An isoleucine in a loop, flanked by a serine and a leucine, is the landmark of this site on a lipocalin-like domain-containing protein from Chitinophagaceae. The binder is a helical miniprotein of 63 residues. None of these binders has been made or assayed, so every structure and binding effect is a prediction.

Target sequence: MKHTFPFLLAALLLLAITSCSKSDDERGASTAVATSLRSGTWRVTTYSDNGADETTDFNSFTFIFTNSGTVTATNSILTANGTWSTGIDDSKHKLNLNFSSPAFFSEISEDWEIVSQSSTQVSLRHVSGGSGEIDLLVFQKN

Starting binder: WFHEYVEYAMERLTPKEQRELFHYLLDAYRRFLEEIGGSEEEAYAYTYGLAKEFLEEAMRKKQ

This is the structural model for those sequences.
Amino acid sequence: MKHTFPFLLAALLLLAITSCSKSDDERGASTAVATSLRSGTWRVTTYSDNGADETTDFNSFTFIFTNSGTVTATNSILTANGTWSTGIDDSKHKLNLNFSSPAFFSEISEDWEIVSQSSTQVSLRHVSGGSGEIDLLVFQKN
Amino acid sequence: WFHEYVEYAMERLTPKEQRELFHYLLDAYRRFLEEIGGSEEEAYAYTYGLAKEFLEEAMRKKQ
Repeated sequence: MKHTFPFLLAALLLLAITSCSKSDDERGASTAVATSLRSGTWRVTTYSDNGADETTDFNSFTFIFTNSGTVTATNSILTANGTWSTGIDDSKHKLNLNFSSPAFFSEISEDWEIVSQSSTQVSLRHVSGGSGEIDLLVFQKN
Repeated sequence: WFHEYVEYAMERLTPKEQRELFHYLLDAYRRFLEEIGGSEEEAYAYTYGLAKEFLEEAMRKKQ
């Protein structure tokens, strides 16, 4: 008796990022994100590396973003420290993250494009320039 | 003390070993609390022992 579970996490091939057309105004998106992040604590609810779900690398951490531009991710096992900033680059609103350790935190240490934001959620993506690979990162306020 | 030891161990491990140790310890810590029902301090002591053994084995393989 044999159960074969070809679990393909093809949850949603529909990347309906339709709100991008409204973001031409874009004023305030990076400022709004900075204001939101500085309030409360945050967790990762999605991390995708070119379609591969790697959320479990990061979803156990509580993130704290300070006014001074530091970010700390802490769980029961370890603490990761880094820096964050927001701004506009190439007409896109960005959230920049830079963690020095542990080594796997380099995966989220990118200049993330802000796809959408609210007072409780920040959705990010990063496109690799050479390969076109797409990474997704979502923070949710606790 | 515990996070400091984990940081010490990570500094002596390859990136692959760092990811392995992280997931190993996180799973052990959670299972201890959820299945054994001990205190957080007891869970730290348990996972510290696992981290120490992991590092010692990793260093042994390099010789």

On the target, that loop runs from Asn75 to Leu78, with Ile77 as the landmark. The site also includes loop residues Ser60, Phe61 and Pro102, and helical residues Thr56, Asp57, Ala103 and Phe104. All mutations are in the binder. Each mutant is compared with the parent sequence, the best design so far, and replaces it only by ranking higher.

## Mutant 1

What does H23R+Y29R, in helix 2, do to the starting binder?

It gives a better predicted binder, which becomes the parent sequence. His23 lies against target Thr56 and Asp57 and hydrogen-bonds to the latter, whereas Arg23 forms a salt bridge with Asp57. Tyr29 rests on target Ser76 and Ile77, while Arg29 touches and hydrogen-bonds to Ser76. Long, charged side chains plausibly suit these polar partners, though neither mutation can be credited alone.

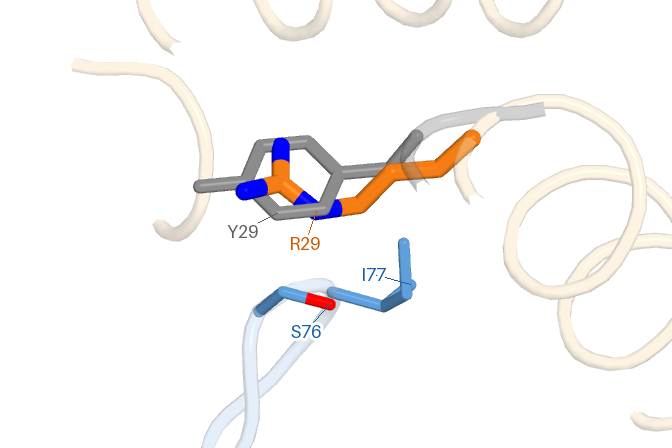
Y29R beside target Ser76 and Ile77, with the old side chain gray, the new one orange and target residues blue. Here and below, any dashes link polar atoms that lie close in one sampled model; the text counts only contacts that most of the models share.

## Mutant 2

How does H3F+F22L, in helices 1 and 2, compare?

It ranks higher, and both mutations are carried forward. Phe3 gives up histidine's hydrogen bonds to the backbone of target Asn75 and Ser76 but still covers Ser76 and Ile77. Leu22 keeps target Phe61 and Ile77, dropping phenylalanine's contacts with Asp57, Leu78 and Phe104. Binder Val6 regains target Leu78. The nonpolar surfaces may fit together better, but these losses do not obviously explain a gain.

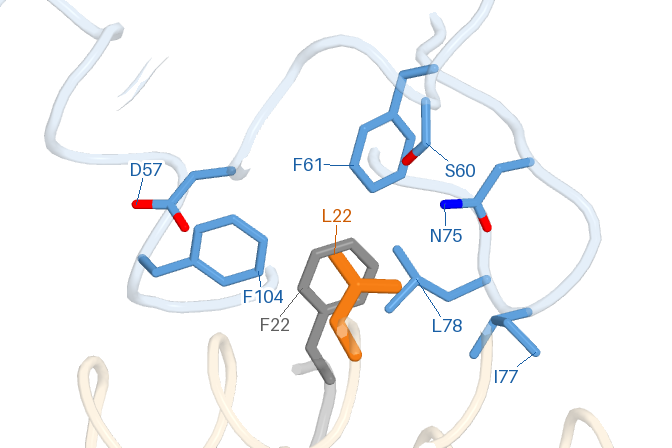
F22L among target residues including Phe61, Ile77, Leu78 and Phe104.

## Mutant 3

What follows from M10Q+R23F, in helices 1 and 2?

The mutant is far less likely to bind, by the model, and is dropped. No reliable pose emerges. In the parent sequence, Met10 lies on target Pro102 and Arg23 pairs with target Asp57. A polar amide at the nonpolar contact and an uncharged ring at the charged one could both be mismatches.

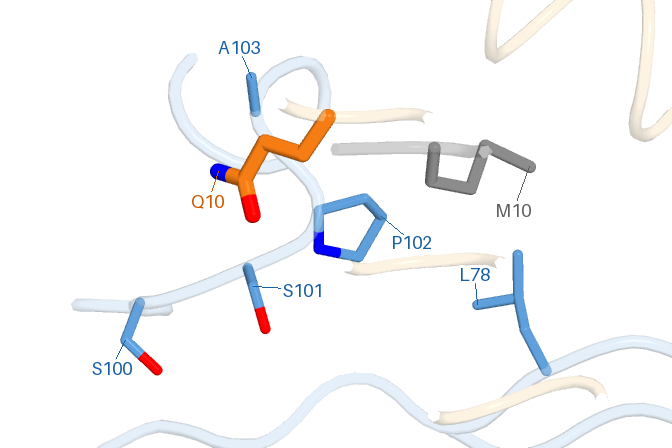
M10Q near target Leu78 and Pro102, with the mutant laid onto the parent's pose.

## Mutant 4

What is the effect of L22A+Y44F, in helices 2 and 3?

The predicted effect is strongly negative, and the model cannot place the binder with confidence. Alanine is probably too short to replace Leu22 against target Phe61 and Ile77. Phenylalanine lacks the hydroxyl through which Tyr44 hydrogen-bonds to the backbone of target Ser76. The parent sequence stays.

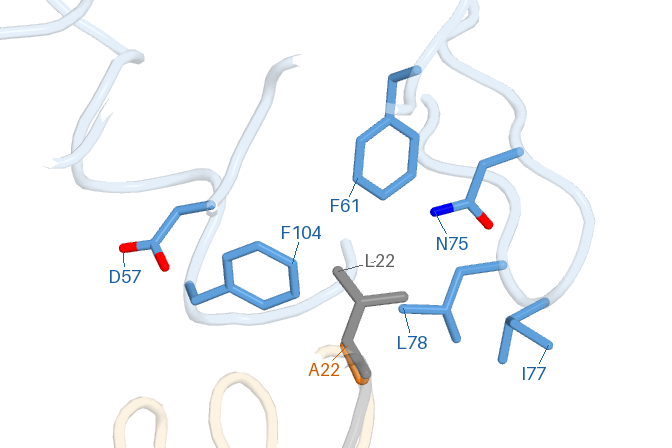
L22A near target Phe61, Ile77 and Leu78.

## Mutant 5

Where does F2L+R29F, in helices 1 and 2, rank?

It ranks far lower and is set aside. Phe2 sits against target Ile77, which the smaller Leu2 only grazes, and binder Val6 loses Ile77 too. Phe29 touches target Ser76 as Arg29 does, but cannot offer a side-chain hydrogen bond. Thinner cover over Ile77 is one plausible cause.

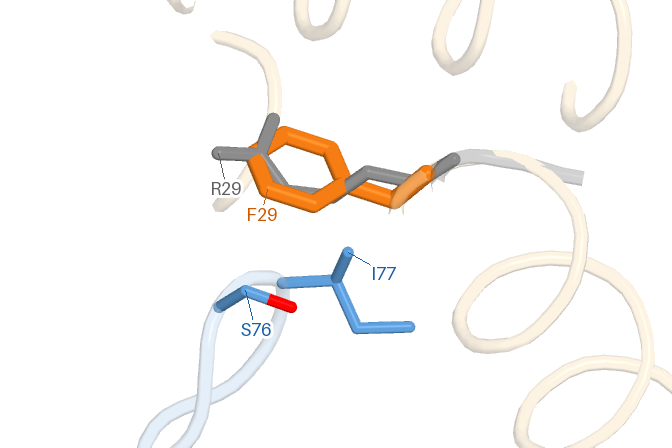
R29F beside target Ser76 and Ile77.

## Mutant 6

How does the binder fare with L25A+Y44F, in helices 2 and 3?

It is a much poorer predicted binder, with no dependable pose, and is discarded. Ala25 removes most of a side chain that meets target Ile77, and Phe44 again cannot bond to the target's Ser76 backbone. Both Y44F mutants also shorten a leucine, so the hydroxyl's own worth remains unresolved.

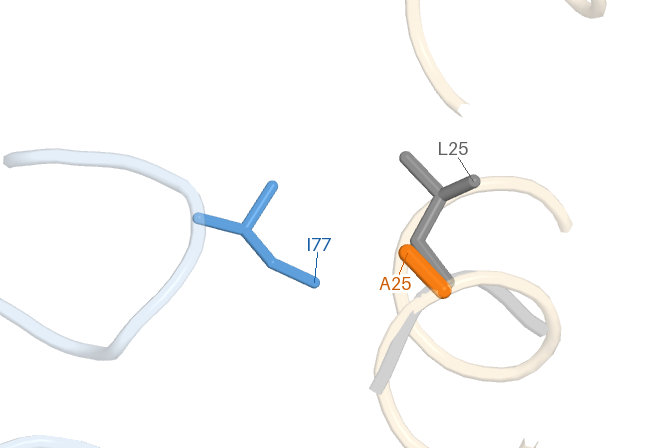
L25A next to target Ile77.

## Mutant 7

What happens with T47L+L55Y, both in helix 3?

The predicted effect is positive, and this becomes the parent sequence. Thr47 has no stable target contact, and Leu47 just brushes target Ile77. Binder position 55 makes no lasting contact as leucine or tyrosine. Binder Phe3 loses target Ser76, and Val6 loses Ile77. The contacts do not explain the gain, which might arise within the binder's own fold.

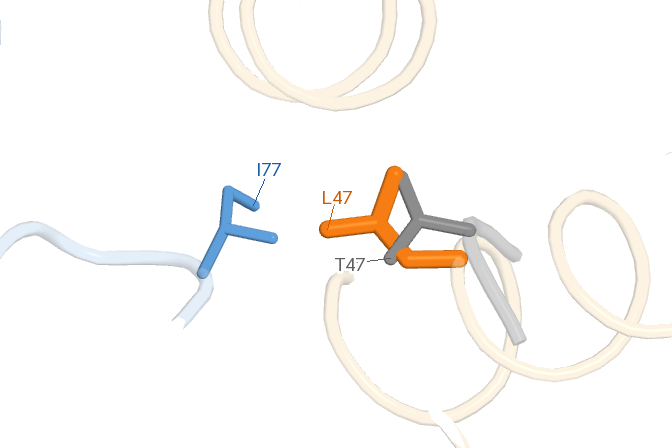
T47L near target Ile77.

## Mutant 8

How does F2K+M10I, both in helix 1, change the prediction?

By the model, binding becomes far less likely, so neither mutation is kept. Lys2 abandons phenylalanine's contact with target Ile77, while Ile10 retains methionine's contacts with target Leu78 and Pro102. Binder Val6 loses Leu78, and Tyr44 loses its hydrogen bond. Suspicion falls on position 2, where a charged residue replaces a nonpolar ring.

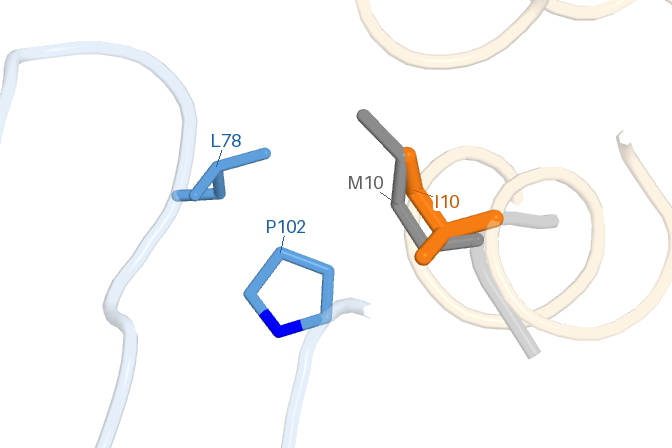
M10I beside target Leu78 and Pro102.

## Mutant 9

What comes of R23N+R29T in helix 2?

The result is a far poorer predicted binder, and both arginines stay. Arg23 hydrogen-bonds to target Thr56 and forms a salt bridge with Asp57, but Asn23 hardly reaches either. Thr29 gives up arginine's contact with target Ser76 and merely skims Ile77. Polarity alone seems insufficient without length or charge.

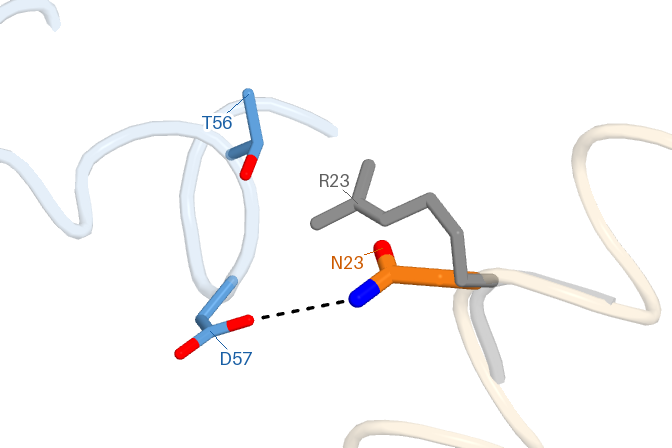
R23N beside target Thr56 and Asp57.

## Mutant 10

How does F3L+L26V, in helices 1 and 2, measure up?

It ranks far below the parent sequence, which stands. Leu3 preserves the contact with target Ile77, but Val26 trades leucine's packing there for glancing contacts with target Ser60, Asn75 and Ile77. Binder Arg23 and Tyr44 each lose a hydrogen bond, although Arg29 gains one. Valine may be too short, and its branched shape suits helices less well.

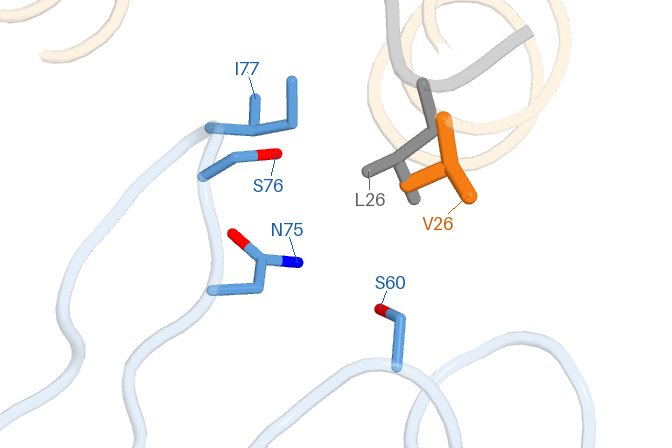
L26V near target Ser60, Asn75 and Ile77.

## Mutant 11

What does the model make of P15L+L25I in helix 2?

The predicted effect is sharply negative, and the pair is dropped. Leu15 keeps proline's contact with target Phe104 and adds Ala103, while Ile25 still meets target Ile77. Binder Arg23 loses its hydrogen bond to target Thr56. These modest changes hardly explain the fall, though proline may help shape the start of the helix.

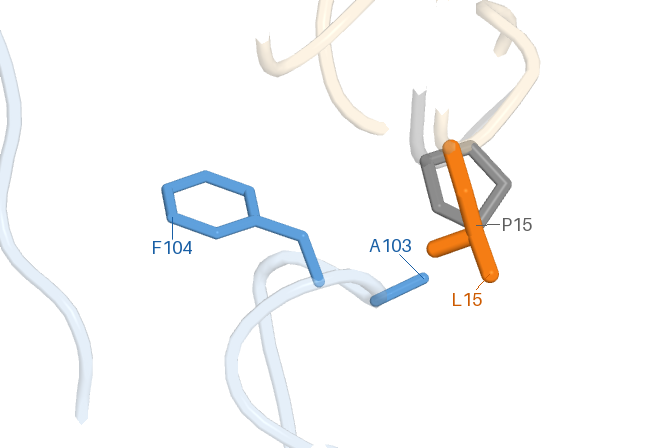
P15L beside target Ala103 and Phe104.

## Mutant 12

How does F2V+R19H, in helices 1 and 2, turn out?

This mutant is much less likely to bind, by the model, and is not retained. Val2 has no steady hold on target Ile77. Like Arg19, His19 touches target Asp57 and Phe104, but it exchanges the Asp57 salt bridge for a hydrogen bond to target Glu107. Binder Tyr44 also loses its hydrogen bond. The new bond apparently cannot offset the losses.

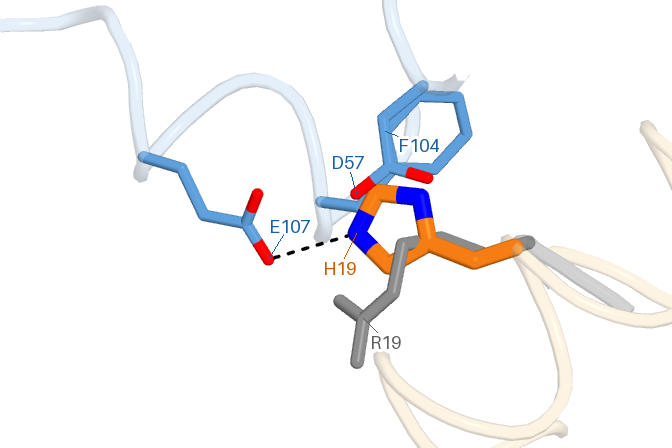
R19H among target Asp57, Phe104 and Glu107.

## Mutant 13

Where does R23M+L47K, in helices 2 and 3, place the design?

It ranks much lower, leaving the parent sequence unchanged. Met23 touches target Thr56 but forms neither arginine's hydrogen bond there nor its salt bridge with Asp57, so length without charge seems inadequate. Lys47 swaps a faint contact with target Ile77 for a hydrogen bond to the Ser76 backbone, just as binder Tyr44 loses its own.

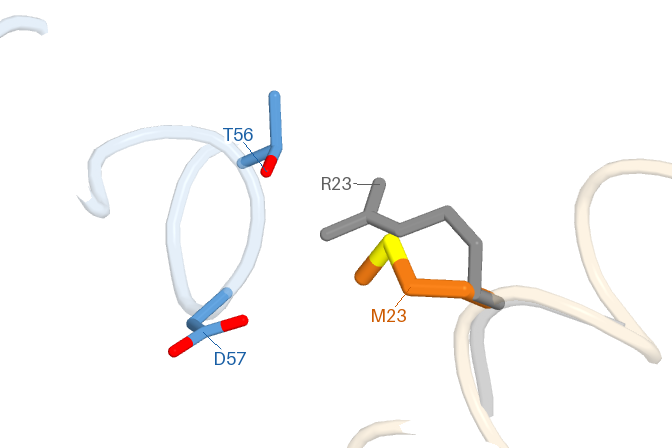
R23M beside target Thr56 and Asp57.

## Mutant 14

What is predicted for P15R+L25E in helix 2?

A much poorer predicted binder results, and it is discarded. The pose shifts, and neither new residue holds a stable target contact, whereas Pro15 rests on target Phe104 and Leu25 on target Ile77. Charged groups are costly to bury against such nonpolar partners, which may explain the move.

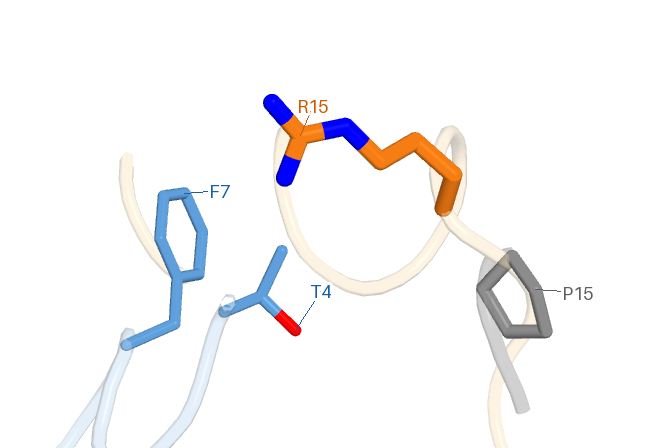
P15R with target Thr4 and Phe7, the parent binder laid onto the mutant's pose.

## Mutant 15

What does F2S+M10Q do in helix 1?

Its predicted effect is heavily negative, so the parent sequence remains. Ser2 loses target Ile77, and Gln10 touches target Ser101 in place of Leu78 and Pro102. Binder Gln18 stops packing against target Ala103, and Tyr44's hydrogen bond disappears. Polar side chains appear ill-suited to this nonpolar face of the helix.

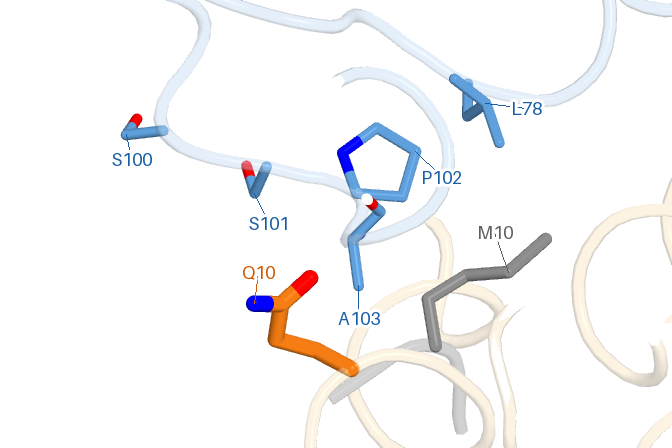
M10Q near target Leu78, Ser101 and Pro102.

## Mutant 16

How does the design respond to Q18T+R19L in helix 2?

It ranks far lower, has no trustworthy pose and is dropped. Gln18 lies against target Ala103 and Phe104 and hydrogen-bonds to their backbone, which threonine is probably too short to reach. Leu19 cannot reproduce Arg19's salt bridge with target Asp57. Two polar anchors may therefore vanish together.

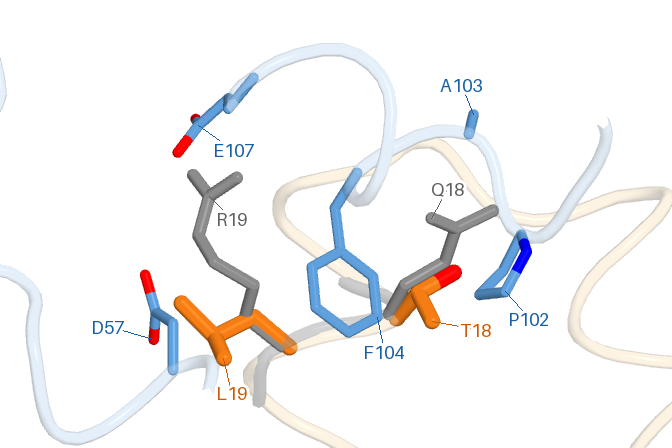
Q18T+R19L near target Asp57, Ala103 and Phe104, with the mutant laid onto the parent's pose.

## Mutant 17

What about F2M+L47K, in helices 1 and 3?

The model finds it far less likely to bind, and it is set aside. Met2, though nonpolar, fails to hold target Ile77, and binder Phe3 lets go as well. Lys47 packs against Ile77 and again bonds to the target's Ser76 backbone while Tyr44's bond is lost. Flexible chains seem unable to stand in for the rings over Ile77.

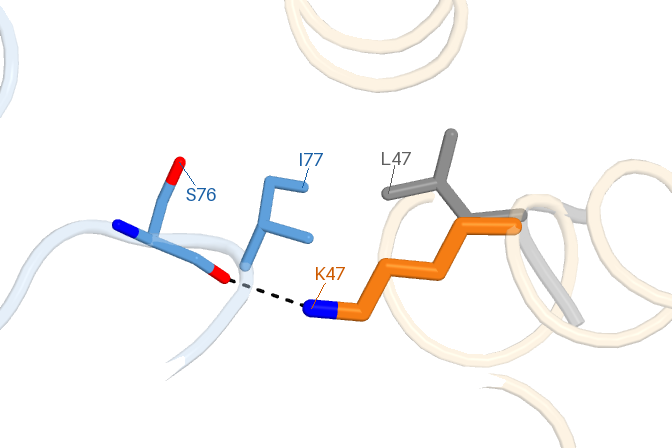
L47K beside target Ser76 and Ile77.

## Mutant 18

How does F3W+Q18R, in helices 1 and 2, compare?

It is a far poorer predicted binder, with no convincing pose, and is not kept. Tryptophan may be too bulky for Phe3's place against target Ile77. Arginine may be too long to repeat Gln18's hydrogen bonds to the backbone of target Ala103 and Phe104. Either mutation could be responsible.

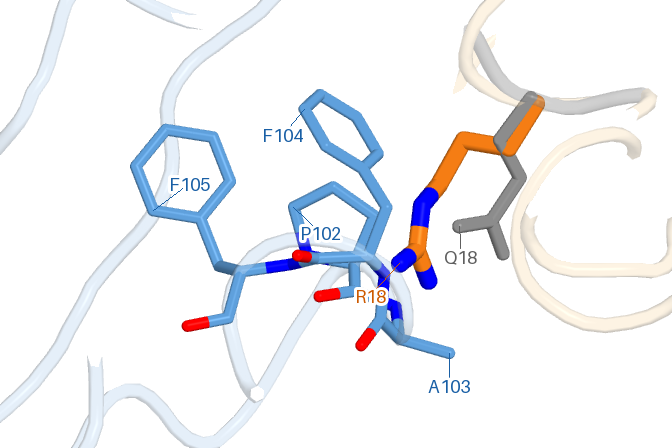
Q18R near target Ala103 and Phe104, with the mutant laid onto the parent's pose.

## What the predictions favor

Mutant 7 is the best design overall. Carrying H3F+F22L+H23R+Y29R+T47L+L55Y, it ranks far higher than the starting binder and has a confidently modelled interface.

Final binder: WFFEYVEYAMERLTPKEQRELLRYLLDARRRFLEEIGGSEEEAYAYLYGLAKEFYEEAMRKKQ

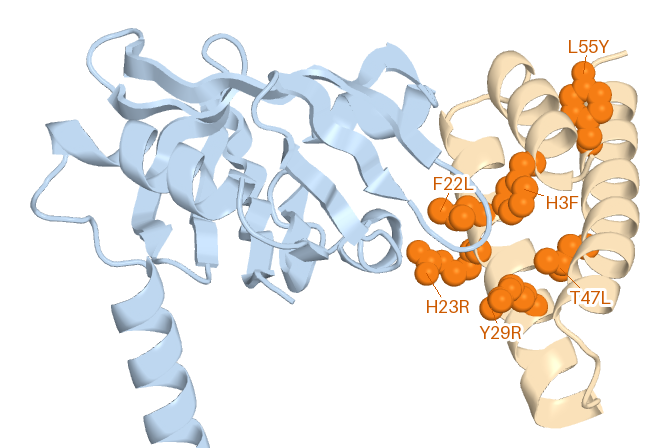
The final complex, with the target pale blue, the binder pale orange and side chains that differ from the start as orange spheres.

Because mutations always come in pairs, preferences at single positions are inferences. The predictions favor a nonpolar cluster around target Ile77, made of binder Phe2, Phe3, Leu22, Leu25 and Leu26, with Leu22 also reaching target Phe61. Binder Val6 and Met10 extend this surface over target Leu78, Met10 also covers Pro102, and Pro15 meets Phe104.

Around that core, they favor polar side chains with enough reach. Binder Arg19 and Arg23 pair with target Asp57, and Gln18 hydrogen-bonds to the backbone of target Ala103 and Phe104. At target Ser76, binder Arg29 lies alongside and Tyr44 bonds to the backbone. Binder Leu47 and Tyr55 belong to the best design without a clear interface role.

The changes to avoid, by the model, are replacing the binder's Phe2, shortening its core leucines, putting polar or charged groups on its nonpolar face, changing the reach of Gln18, and removing either positive charge facing target Asp57.